Mutating a nanobody against an archaeal RNA 2',3'-cyclic phosphodiesterase

The target was an RNA 2',3'-cyclic phosphodiesterase from a Candidatus Woesearchaeota archaeon. Its site spanned a largely hydrophobic face of strands, the adjoining loops and one side of a helix. All structures and binding outcomes here were computed, not measured.

Target sequence: MIRLFIAIDLPKEIKSYLKVTQDEIIKKIDTRKTKIKWVAPKNIHQTLKFIGYIDETRLDDIKSKLKNIKFNNFKANLEKLSAFPTGNNIKVIFLEFKAPEIFTLKDKIDKELEGYGKEDDLFASHLTLGRLKSSQEKDKLSKILQEIKIEKKQFAINEITLFQSKLTKEGPIYTKIPF

Starting nanobody, numbered sequentially like the target: QVQLVESGGGLVQAGGSLRLSCAASGRTSYINIIGWFRQAPGKEREIVGAIFLAFDIPYYADSVRGRVTISRDYAQNTVYLQMNSLKPEDTAVYYCAALLGFGISGYLSPSVYDYWGQGTQVTVSS

In the starting model, CDR2 and CDR3 covered the target's Phe84, Val92 and Phe94, while CDR1 met the helix at Phe103 and Asp107. This design served as the current lead until a variant bettered it.

The predicted consequence of R27H, I57F and P58I was greatly weakened binding. In CDR1, Arg27 had formed a salt bridge with the target's Asp107, which a shorter, mostly neutral histidine would struggle to keep. In CDR2, Ile57 had packed against the target's Phe84, Pro85, Lys91 and Val92, with Pro58 at the fringe. Lost charge or added bulk could have been responsible, but there was no reliable pose to tell.

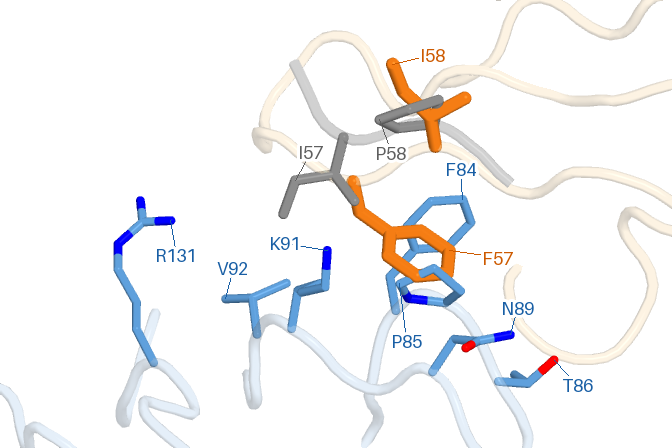
I57F and P58I overlaid on the earlier pose near the target's Phe84, Pro85, Lys91 and Val92, with old side chains gray, new ones orange and target residues blue. In every panel, a dashed line is a polar contact in that particular model; a bond that most other predictions lack is treated as absent in the text.

F52M with A54N, both in CDR2, was a probable wash in the modelling. Met52 kept the phenylalanine's packing on the target's Phe84 and Phe94, suggesting that a flexible hydrophobe could serve here. Asn54, like the alanine, only grazed the target around Leu122 and His126. Contacts elsewhere came and went, and the lead stood.

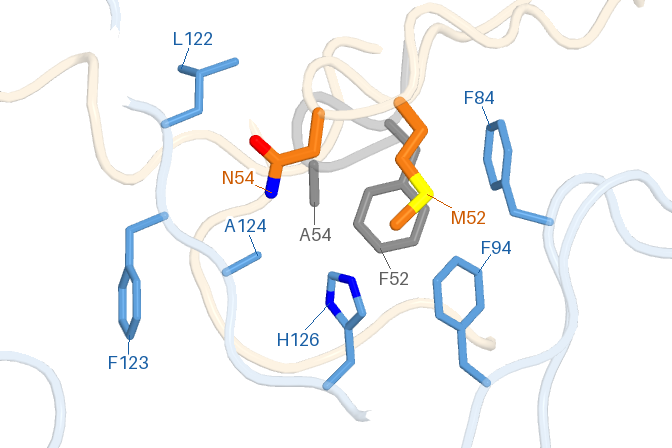
F52M and A54N with the target's Phe84, Phe94, Leu122 and His126.

The S29D, G101I variant was predicted to bind much worse. The binder's Ser29 had lain near the target's Asp110 and Asp121, where another carboxylate might be repelled. Gly101 in CDR3 had brushed the target's Phe103 and Ser125, perhaps leaving no room for a branched side chain.

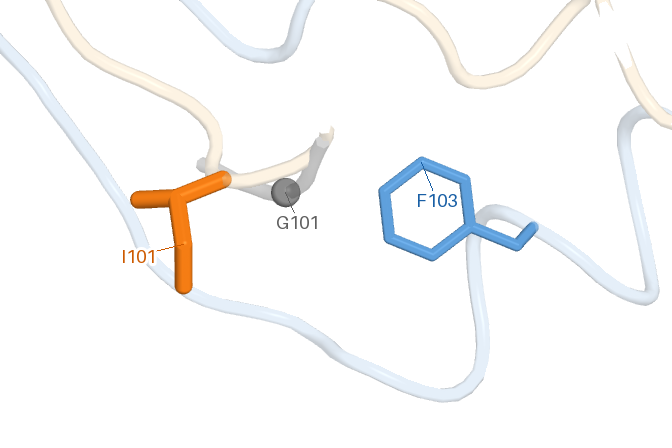
G101I overlaid on the earlier pose beside the target's Phe103.

Computationally, the binder carrying F52I, G101E and F102L compared very unfavorably with the current lead. Two rings were gone: Phe52 from the target's aromatic pair, and Phe102 from a broad CDR3 contact with the target's Lys98 through Pro100, Ile102, Phe103 and Ser125. Gly101 had again gained a side chain, and no single cause could be separated.

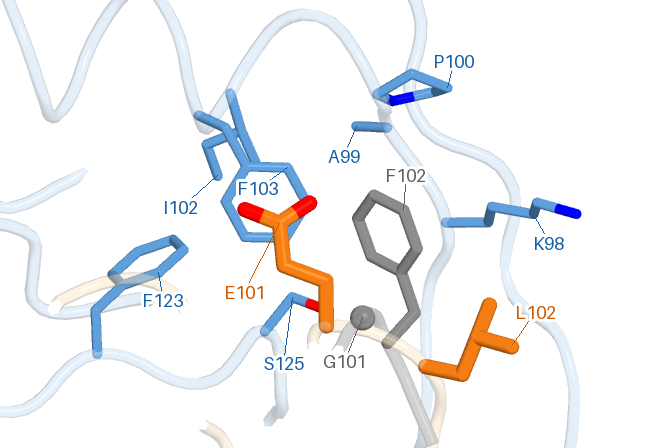
F102L and G101E overlaid on the earlier pose near the target's Lys98, Pro100, Phe103 and Ser125.

With A54D and Y107P, the complex was expected to be far less stable. Tyr107 in CDR3 had packed on the target's Phe84 and Thr86 and hydrogen-bonded to Thr86, including its backbone. Proline offers neither an aromatic ring nor a donor, although the new charge at binder position 54 may also have cost something.

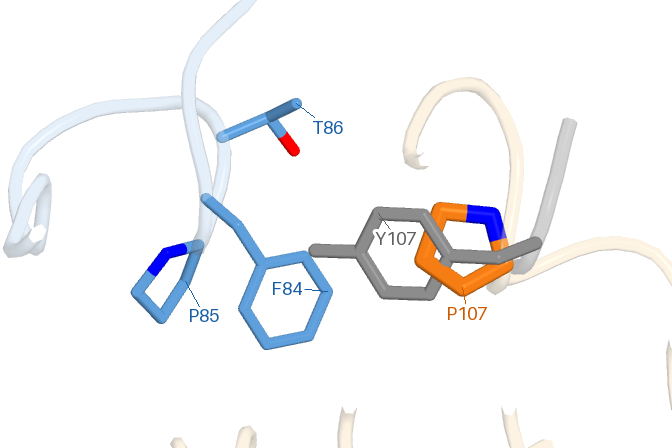
Y107P overlaid on the earlier pose beside the target's Phe84, Pro85 and Thr86.

Introducing I104T and Y107W sharply decreased the predicted affinity. Ile104 in CDR3 had rested on the target's Phe84 and Phe94, a greasy surface ill suited to a smaller, polar threonine. Tryptophan kept binder position 107 aromatic but lacked the tyrosine hydroxyl, and plausibly disturbed the bonding to the target's Thr86.

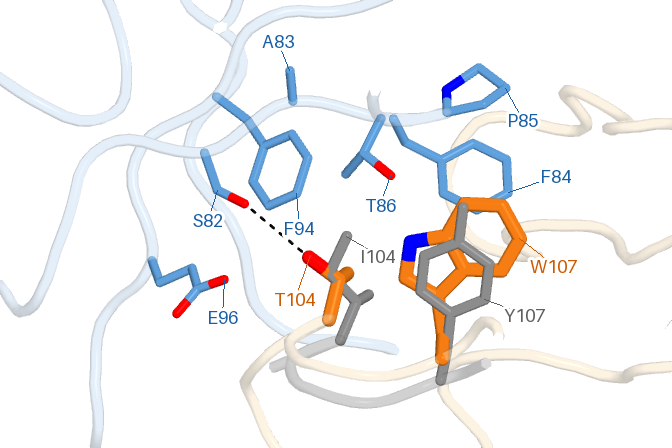
I104T and Y107W with the target's Phe84, Thr86 and Phe94.

L53F and F102W together greatly weakened predicted binding. Leu53 in CDR2 had made only glancing contact with the target's Leu122, whereas the binder's Phe102 was already well surrounded. Both mutations added bulk, but without a dependable model of the complex neither could be singled out.

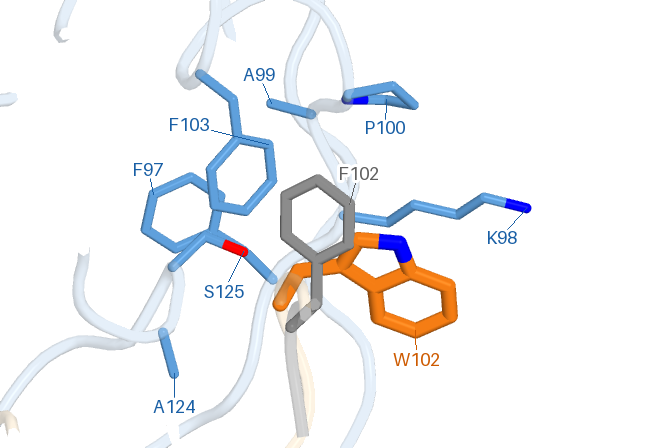
F102W with the target's Lys98, Pro100, Phe103 and Ser125.

S29K with Y59L was a probable and severe impairment in the calculations. Lysine at binder position 29 might have suited the nearby target aspartates, though the target's Lys106 lay there too. Leucine removed the CDR2 ring that had packed on the target's Pro85, a favorable pairing whose loss may have mattered.

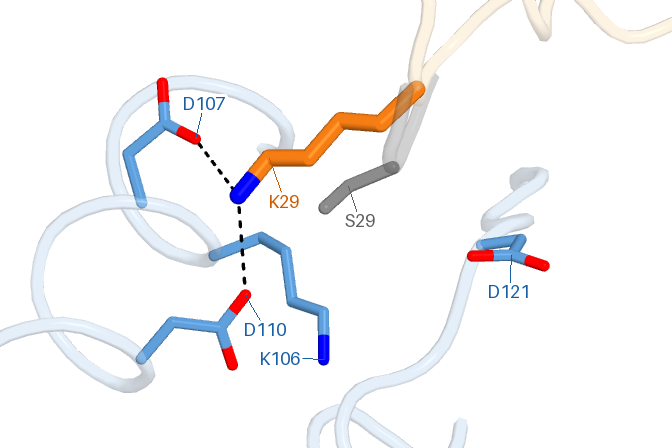
S29K with the target's Lys106, Asp107, Asp110 and Asp121.

The S105G variant was predicted to bind the target far worse. Ser105 in CDR3 had hydrogen-bonded to the target's Lys80, and glycine has no hydroxyl to offer. Because the mutation stood alone, the loss belonged to this position, whether through the missing bond or a floppier loop.

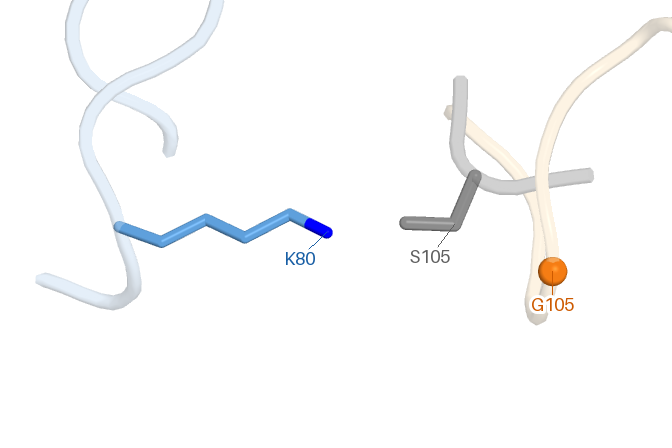
S105G overlaid on the earlier pose beside the target's Lys80.

In the models, the binder carrying S29W, Y59V and F102T fared much worse than the current lead. It put a large ring in place of the lightly engaged Ser29, while stripping away the rings that had met the target's Pro85 and Phe103. Crowding and lost packing were both plausible.

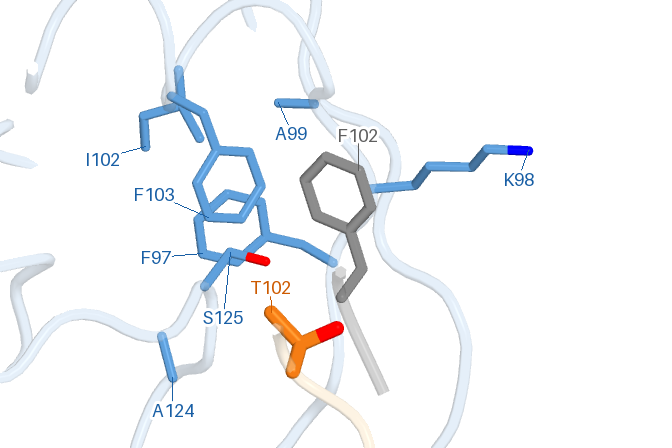
F102T with the target's Lys98, Ala99, Phe103 and Ser125.

With L53G and P58A, the complex was expected to be more stable, and this became the current lead. Both CDR2 positions remained marginal, 53 by the target's Leu122 and 58 by its Phe84 and Pro85. The gains came in CDR1, where Ile31 packed on the target's Leu122 and made a backbone-to-backbone hydrogen bond with Phe123. The binder's Ser29 now bonded to the target's Asp107, while Tyr30 lost its hold on that residue and its bond to the Phe103 backbone. Trimming CDR2 may have let the loops settle differently.

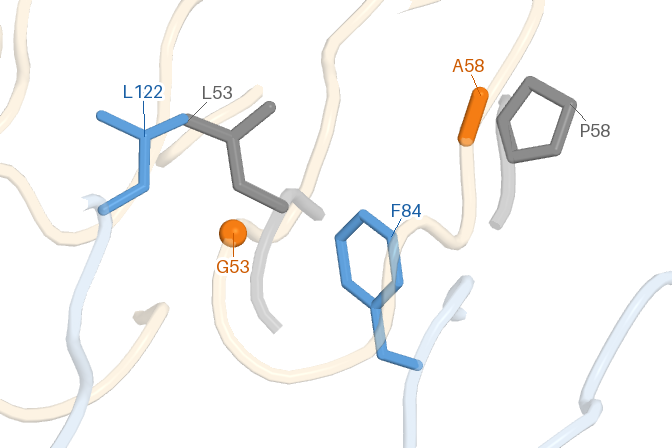
P58A and L53G with the target's Phe84 and Leu122.

Introducing F55Y, I57L and F102W increased the predicted affinity, and all three were carried forward. In CDR2, Tyr55 kept its packing on the target's Val92, Phe94, His126 and Thr128, reached Arg131, and added hydrogen bonds to His126 and Thr128. A hydroxyl suits that polar rim. Leu57 kept the isoleucine's contacts except the target's Pro85. The binder's Phe102 had by now packed only on the target's Lys98, and tryptophan extended this to Glu79 and Glu96. Framework Arg72 also gained a salt bridge to the target's Asp121. Credit could not be divided, but F102W's earlier poor showing evidently depended on its companion or background.

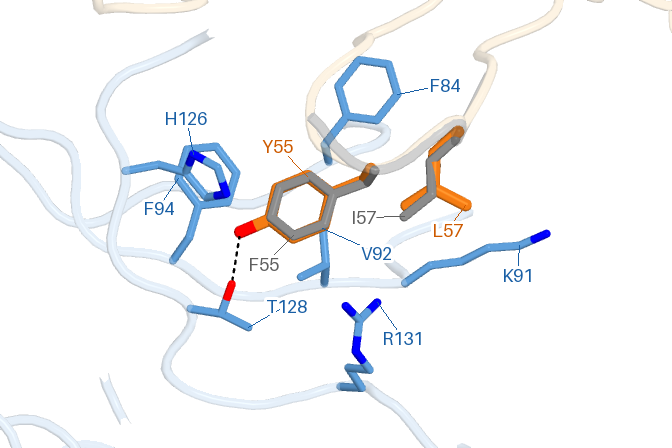
F55Y and I57L with the target's Phe84, Val92, Phe94, His126 and Thr128.

The computed consequence of Y30M and Y55P was a large loss of binding. The binder's Tyr30 had packed on the target's Phe103, which methionine might still have managed. Proline could not reproduce Tyr55's broad packing or its hydrogen bonds, making it the likelier, though unproven, cause.

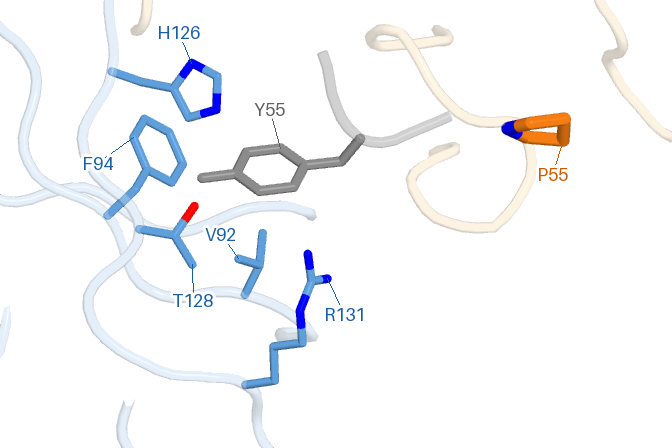
Y55P overlaid on the earlier pose near the target's Val92, Phe94, His126 and Thr128.

S29G was a probable improvement by prediction and became the current lead. The serine's hydrogen bond to the target's Asp107 disappeared, and glycine merely skimmed Asp121. The salt bridges from the binder's Arg27 to Asp107 and Arg72 to Asp121 also went, as did Phe52's packing on the target's Ala124. In exchange, the binder's Tyr30 packed on the target's Lys106 and Asp107 and hydrogen-bonded to Asp110. Glycine perhaps let CDR1 seat that ring better, consistent with the poor results for variants carrying larger residues here.

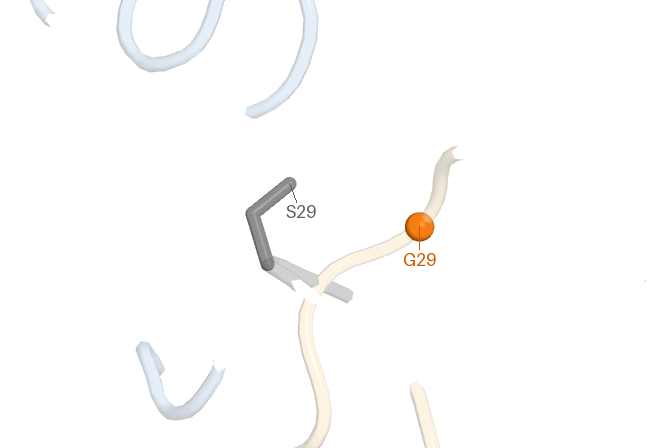
S29G, with the old binder overlaid on the new pose and no target residue close enough to draw.

The F52D, G53S, L57P variant was predicted to bind much worse. It placed a charge where Phe52 had packed on the target's Phe84 and Phe94, and a proline where Leu57 had covered Phe84, Lys91 and Val92. Either could have spoiled the hydrophobic contact, so little was learned about the peripheral Ser53.

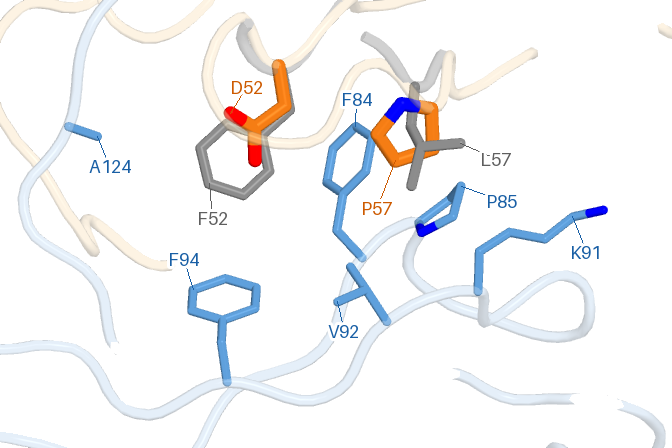
F52D and L57P overlaid on the earlier pose near the target's Phe84, Lys91, Val92 and Phe94.

The best design carried S29G, L53G, F55Y, I57L, P58A and F102W. It had a confidently modelled interface and was predicted to bind far better than the start.

Final sequence: QVQLVESGGGLVQAGGSLRLSCAASGRTGYINIIGWFRQAPGKEREIVGAIFGAYDLAYYADSVRGRVTISRDYAQNTVYLQMNSLKPEDTAVYYCAALLGWGISGYLSPSVYDYWGQGTQVTVSS

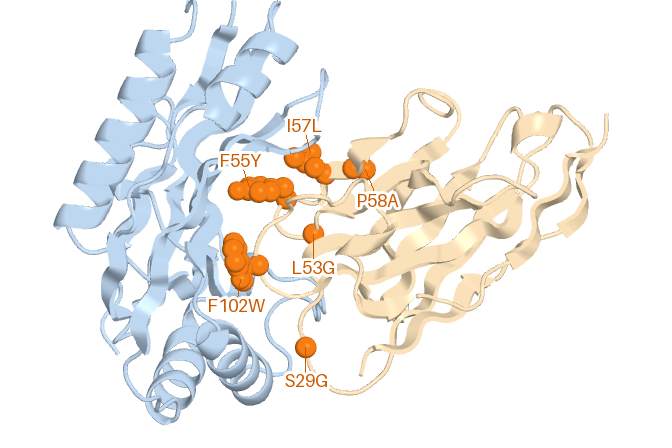
The final complex, target pale blue and binder pale orange, with side chains that differ from the start as orange spheres.

Overall, the predictions favored hydrophobic side chains at binder positions 52, 57 and 104 over the target's Phe84, Val92 and Phe94. Around that core they favored tyrosines able to both pack and hydrogen-bond: 55 at the target's His126 and Thr128, 107 at Thr86, and 30 on the helix. The preferred design also had aromatics at 59 and 102, Ser105 bonding to the target's Lys80, and the backbone of Ile31 pairing with the target's Asp121 and Phe123. Small residues were favored at binder positions 29, 53, 58 and 101. The models argued against removing the Ser105 hydroxyl and, less firmly because the mutations came in groups, against polar residues in the core, prolines at contact positions, and bulk at 29, 53 or 101.